Q: The target is the biotin carboxyl carrier protein of acetyl-CoA carboxylase from an Acidobacteriota bacterium.

Target sequence: MDFDDITRILDLMREHELAEFELERDDFKLRLRKQGPAGDGGDEDVAFAIVKSPIVGTFYRAPEPGAAPYADVGQVVKKGQTLCVIEAMKLMNEITADTDGEVVKVYVENAQSVQYGERLFAIKPR

Starting minibinder: SPARRARAEAAVRHLRVRRRRLGGGMIRYTIDIVKFDGTRIEMELEPKIDFTDDQIDEIIERMIAL

A model of the two together, with the target as the first chain:
């Protein structure tokens, strides 16, 4: 069992949606387990709200250079609060929070390009 | 690579890689991932031959894709 075999097993687990794989021999052991948020303990699981870009453009965290960002990690935001702006075709598109919560991660650096559906923020709902 | 690992760390709530030498010359890797949606992926691996950092990074990427 070498690296190529492990990558094949991982690919098979993804392709066939397997939750567990175990193989054990005298000189090798592999144990893989995928536990979903809903299936095995989901009552206590916290699902983050992922904010994705609805358009291709340039991601800006602040209204102008040197200004405070619209939202930062650790900040509590309310539904409808502006998180960032995506500039596309000389238009500024405000991206707002879909739910109340705390910003726990910002995926994109200021002034970077983003694609349709690219993750921008993770929000922990309140 | 450090950049590849950093991207993986940014894509999940928690990423932990441990490498431990066991008795008899065996190496154990333990990789624990918690995605932002709460999905947990765990691997215990005692390979016959040690893996490189690049190989571990590729394993992590595939685990994240599960």
């Amino acid at each position: 069992m070498d690296f190529d075999d492990i990558t094949r097993i991982l690919d098979l687990m993804r392709e066939h949606e397997l939750a567990e794989f175990e193989l054990e021999r005298d000189d090798f052991k592999l144990r893989l387990r995928k536990q979903g948020p809903a299936g095995d303990g989901g009552d206590e699981d916290v699902a983050f709200a992922i904010v994705k870009s609805p358009i291709v453009g340039t991601f800006y965290r602040a209204p102008e250079p040197g200004a405070a960002p619209y939202a930062d990690v650790g900040q509590v935001v309310k539904k409808g609060q502006t998180l960032c702006v995506i500039e596309a075709m000389k238009l500024m598109n405000e991206i707002t929070a879909d739910t109340d919560g705390e910003v726990v991660k910002v995926y994109v650096e200021n002034a970077q390009s983003v694609q349709y559906g690219e993750r921008l923020f993770a929000i922990k709902p309140r | 690579s450090p950049a590849r690992r950093a991207r993986a760390e940014a894509a999940v709530r928690h990423l932990r890689v441990r490498r431990r030498r066991l008795g008899g010359g065996m190496i154990r890797y333990t990789i624990d991932i918690v995605k932002f949606d709460g999905t947990r992926i765990e691997m215990e691996l005692e390979p016959k031959i040690d893996f490189t950092d690049d190989q571990i990074d590729e394993i992590i990427e595939r685990m994240i894709a599960l």

A: Every structure and outcome here is a computed prediction, with no laboratory measurement behind it.

Q: The binder's Val34, in its second strand, has no steady target contact. True or false: V34T is predicted to favor binding.

A: False; predicted binding is essentially unaffected. Threonine makes no steady contact either, and the parent sequence stays.

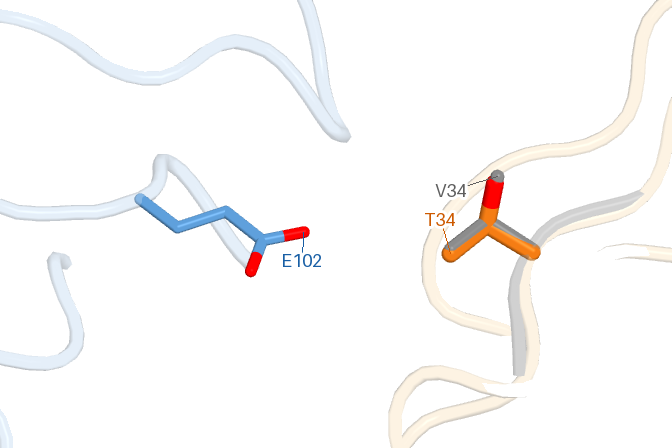
V34T near target Glu102, with the old side chain gray, the new one orange and target residues blue. Here and below, any dashes link polar atoms that lie close in one sampled model; some don't hold up in repeat predictions, and the text doesn't count them.

Q: The binder's Arg13, in the first strand, grazes target Phe48, while Ile59, in the second helix, rests on target Phe3 and Ile6. What is the predicted consequence of R13K/I59F?

A: Enhanced binding, making this the parent sequence. Lys13 has no steady contact, but Phe59 keeps both partners and adds target Thr7 and Leu10. The larger ring probably covers more of that helix's nonpolar face, though the changes are not tested separately.

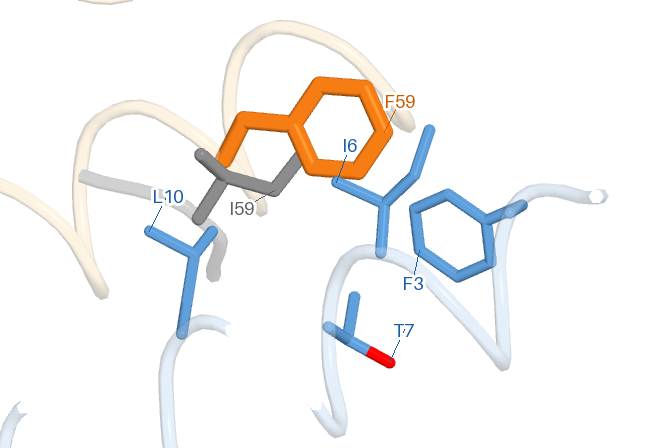
I59F with target Phe3, Ile6, Thr7 and Leu10.

Q: The binder's Glu46, in the third strand, packs and pairs backbones with target Lys29. Lys48, in the following loop, forms a salt bridge with target Asp27. With E46M/K48R, is binding predicted to drop?

A: No, it should stay level, so neither is kept. Met46 preserves the packing and the backbone hydrogen bond, which needs no particular side chain. Arg48 touches target Asp27 without the salt bridge, suggesting that bridge is dispensable.

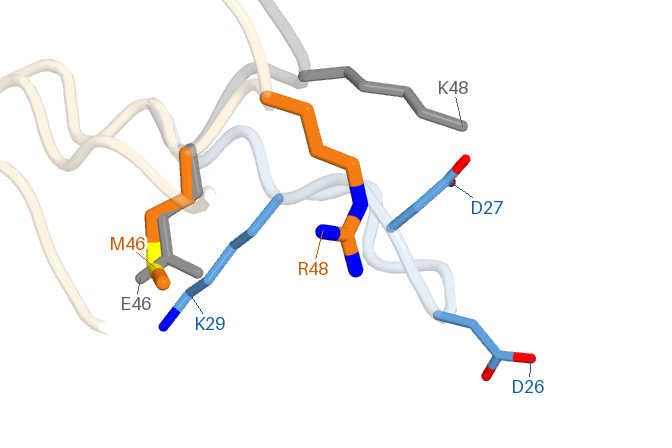
E46M/K48R with target Asp26, Asp27 and Lys29.

Q: In the binder's third strand, Gly38 brushes the target from Gln35 to Ala38, and Arg40 pairs backbones with target Gln35. Binder Gln55, in the second helix, meets target Phe3. Would G38L/R40L/Q55I be expected to hurt binding?

A: Yes, badly, and they are dropped. No reliable complex emerges, so the cause is uncertain. Leucine may not fit where glycine sat, or the β-branched isoleucine may unsettle the helix.

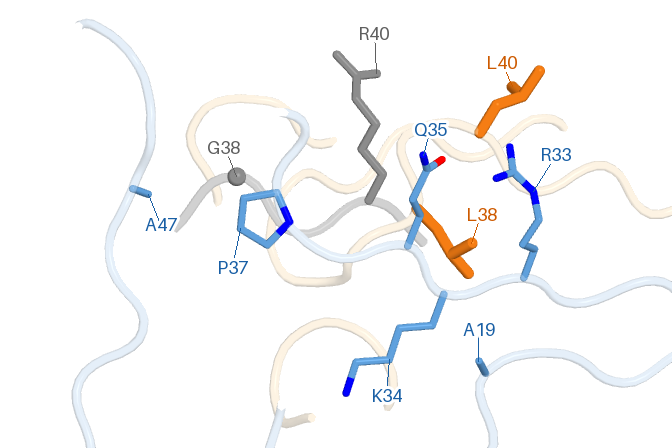
G38L and R40L with target Arg33, Lys34, Gln35 and Pro37.

Q: Besides Arg40's backbone pairing, the binder's third strand sets Met43 against target Leu10, Leu30 and Leu32. Its helical Arg62 lies on target Thr7 and Leu10 and forms a salt bridge with Asp11. Would you expect R40Y/M43Q/R62K to loosen the hold?

A: Yes, the predicted hold loosens sharply, and the parent sequence stands. The placement is too uncertain to read contacts. Polar glutamine among leucines is a plausible cause, but the other changes could contribute.

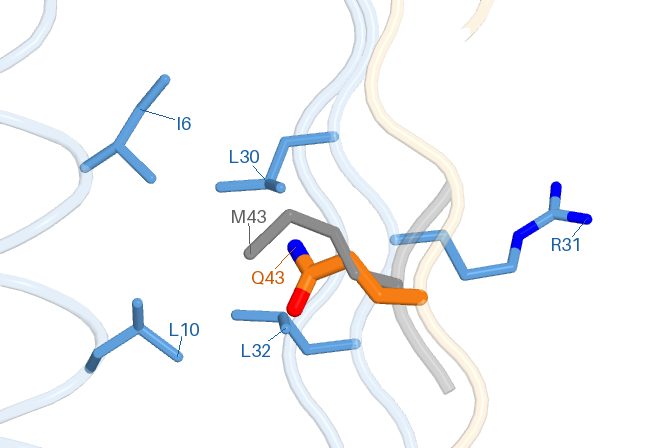
M43Q with target Ile6, Leu10, Leu30 and Leu32.

Q: The binder's Leu45, on the same strand, sits against target Ile6, Phe28 and Leu30. Say whether L45F hurts or helps predicted binding.

A: It hurts, so leucine stays. Phe45 retains target Ile6 and Leu30 but loses Phe28. Binder Met43 shifts from target Leu30 toward Ile6, and Lys48 loses its salt bridge. The rigid ring seems to disturb packing that leucine fits well.

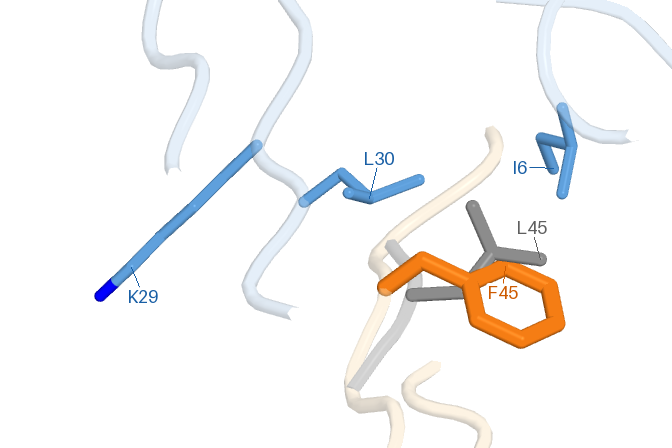
L45F with target Ile6, Lys29 and Leu30.

Q: The binder's terminal Leu66 lies against target Met13 and Arg14, with a backbone hydrogen bond to Lys34. True or false: L66E should favor binding.

A: False; it is predicted to disfavor binding strongly and is discarded. No convincing arrangement is found. Despite the positive target residues nearby, this spot probably needs nonpolar bulk, and covering a carboxylate is costly.

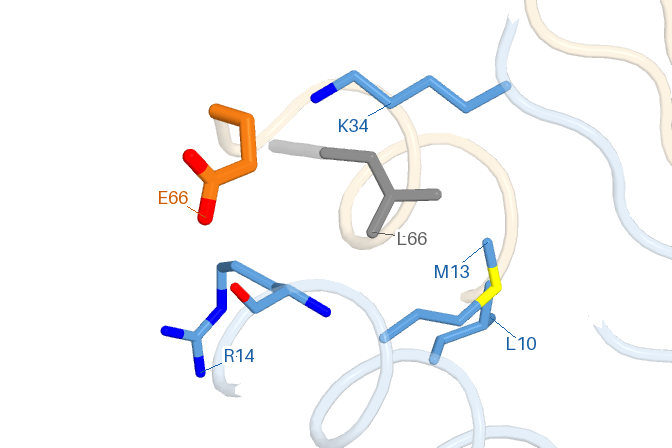
L66E with target Leu10, Met13, Arg14 and Lys34.

Q: The binder's Glu42 pairs backbones with target Arg33, Lys48 bridges to target Asp27, and the helical Glu58 touches target Phe3. Summarise the predicted effect of E42K/K48E/E58L.

A: Reduced binding, so none carries forward. The backbone pairing and packing at these positions survive, but the salt bridge goes, and binder Phe59 loses target Thr7. Repulsion may matter, since Lys42 sits by target Arg33 and Glu48 by target Asp27, though no change is isolated.

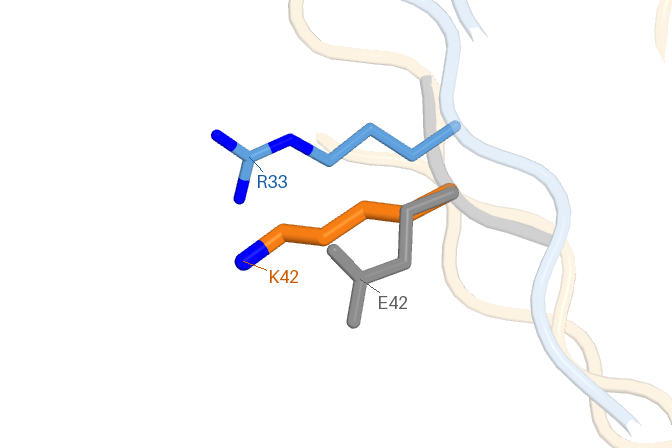
E42K with target Arg33.

Q: The binder's Val34 is free of steady contacts, Glu58 touches target Phe3, and Leu66 meets target Met13, Arg14 and Lys34. Assuming V34T/E58D/L66W, is binding predicted to drop?

A: No, it is predicted to rise, and all three enter the parent sequence. Thr34 still has no steady contact, and Asp58 still touches target Phe3. Trp66 keeps leucine's partners, adds target Leu18, Ala19, Leu32 and Arg33, and hydrogen bonds to the Leu18 backbone. Its broad ring and NH donor likely explain the gain. V34T alone was neutral, but E58D may contribute.

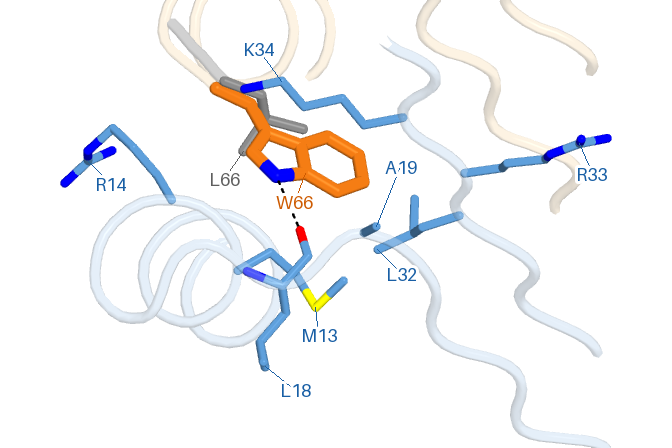
L66W with target Met13, Arg14, Leu18, Ala19, Leu32, Arg33 and Lys34.

Q: The binder's Arg40 and Glu46 pair backbones with target Gln35 and Lys29, respectively, and its helical Ala65 skims target Arg14. Would R40M/E46Q/A65V hurt how it sticks?

A: No, the prediction shows no real effect, and they are left out. The binder shifts but keeps both pairings. Gln46 hydrogen bonds to target Asp27's backbone and Val65 packs against target Arg14, while Lys48's salt bridge disappears. Arginine itself seems unnecessary at binder position 40.

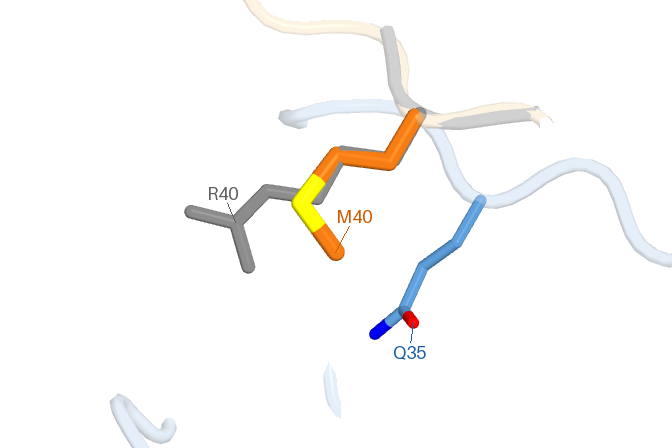
R40M with target Gln35.

Q: The binder's Gln55 touches target Phe3, and Phe59 covers target Phe3, Ile6, Thr7 and Leu10. Would you expect Q55V/F59H to loosen the hold?

A: Yes, greatly, by prediction, so both are rejected. The complex cannot be modelled with confidence. Histidine is probably too polar for this patch, although valine, which suits helices poorly, could share the blame.

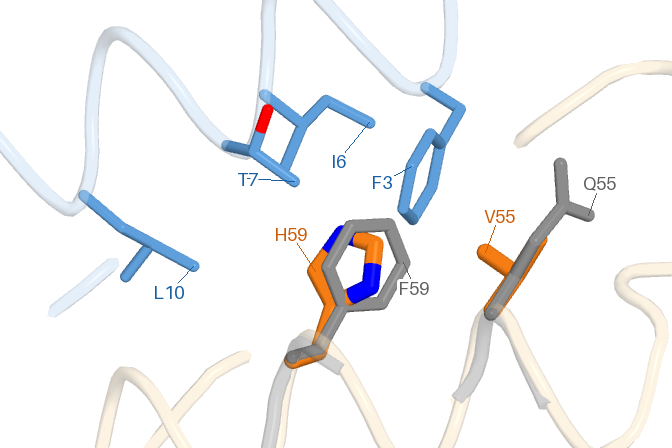
Q55V/F59H with target Phe3, Ile6, Thr7 and Leu10.

Q: In the binder's loops, Asp37 grazes target Pro37, Lys48 bridges to target Asp27, and Phe51 rests on target Phe3 and Ile6. Does D37Q/K48A/F51P hurt or help predicted binding?

A: It hurts severely and is set aside, with no dependable structure to inspect. The salt bridge has been lost harmlessly before, so suspicion falls on F51P, which removes an aromatic contact and constrains the backbone. The other changes are not ruled out.

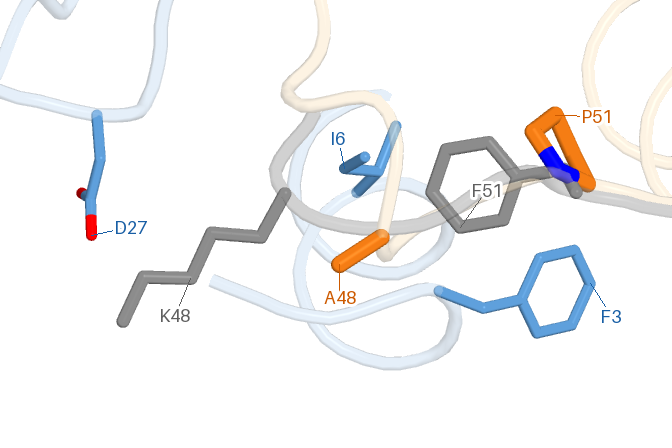
K48A/F51P with target Phe3, Ile6 and Asp27.

Q: The binder's Asp37 lies lightly against target Pro37, and Phe59 spans the target helix from Phe3 to Leu10. True or false: D37A/F59R is predicted to favor binding.

A: False; predicted binding falls steeply, and the parent sequence stays. The binder finds no clear position. Arginine would put a charge on a largely nonpolar face, echoing the histidine trial, though D37A's part is unknown.

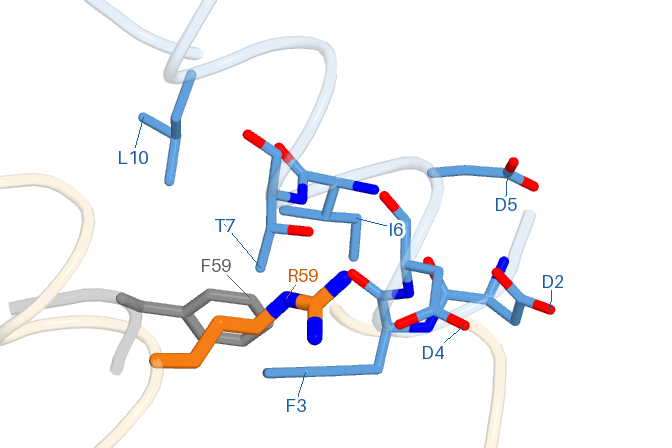
F59R with target Phe3, Ile6, Thr7 and Leu10.

Q: The binder's Pro47, ending the third strand, only just reaches target Asp27 and Phe28. What is the predicted consequence of P47I?

A: Enhanced binding, and it joins the parent sequence. Ile47 packs against target Met1 and Phe28, and binder Ile49 reaches target Asp2. Some side-chain contacts with target Lys29 and Asp27 are lost, including Glu44's salt bridge to Lys29. Isoleucine suits strands and adds nonpolar surface, which probably outweighs those losses.

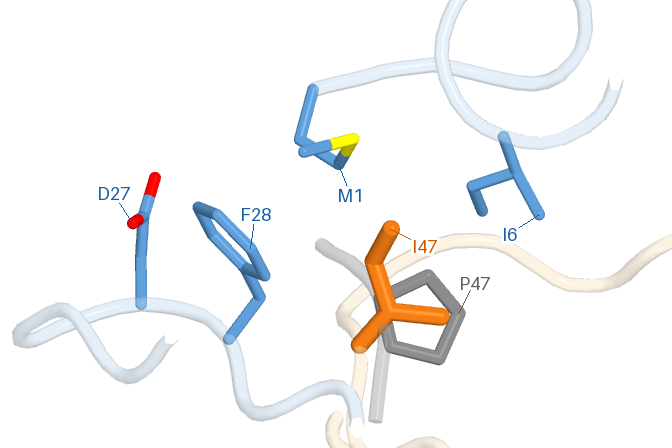
P47I with target Met1, Ile6, Asp27 and Phe28.

Q: The binder's Ile41, in the same strand, leans on target Lys34. With I41V, is binding predicted to drop?

A: No, it should stay level, and isoleucine remains. The shorter valine only brushes target Arg33 and Lys34, and binder Lys35 comes near the like-charged target Lys34. Apparently this packing adds little.

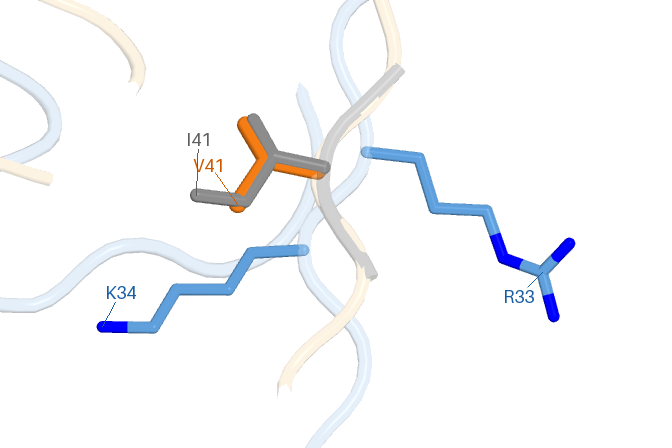
I41V with target Arg33 and Lys34.

Q: The binder's Met26, in the second strand, grazes target Asp27, and Gly38 grazes target Gln35 and Pro37. Would M26H/G38F be expected to hurt binding?

A: Yes, heavily, so neither is kept. No trustworthy complex results. As with leucine earlier, a bulky residue at position 38 may crowd the target or strain the binder's backbone, but neither trial isolates it.

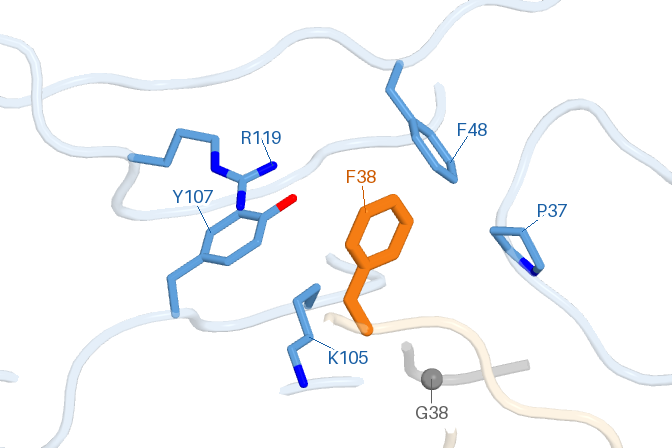
G38F with target Pro37, Phe48, Lys105 and Tyr107.

Q: Which design is best overall?

A: The one carrying R13K/V34T/P47I/E58D/I59F/L66W. Its modelled interface is confident, and its predicted binding is far better than the starting design's.

Final sequence: SPARRARAEAAVKHLRVRRRRLGGGMIRYTIDITKFDGTRIEMELEIKIDFTDDQIDDFIERMIAW

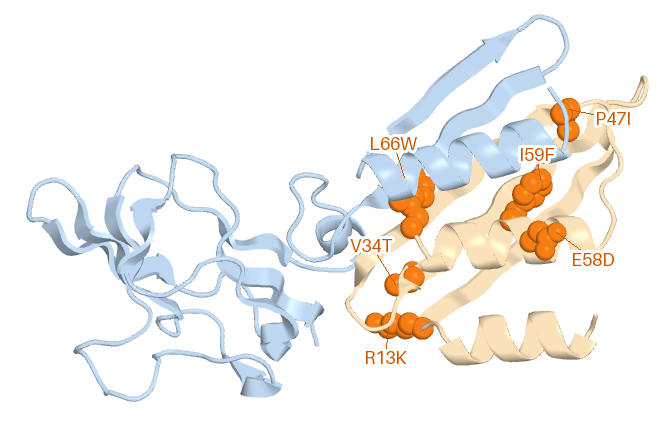
The final complex, with the target pale blue, the binder pale orange and side chains that differ from the start as orange spheres.

Q: What does this target want from a binder?

A: The predictions favor a strand that pairs, through binder positions 40, 42, 44 and 46, with the target's backbone from Lys29 to Gln35. Side chains at 40 and 46 have some freedom, while Glu42 and Glu44 complement target Arg31.

Beside that pairing, they favor nonpolar coverage of the target's helix and strand: methionine at binder position 43, leucine at 45, isoleucine at 47, phenylalanine at 51 and 59, and tryptophan at 66. The binder's Arg62 adds packing and a salt bridge to target Asp11.

They argue against phenylalanine at 45 and glutamate at 66. Less certainly, because these changes come in combinations, they disfavor polar or charged residues at 43 and 59, proline at 51, bulk at 38, β-branching at 55 and charge reversals at 42 and 48.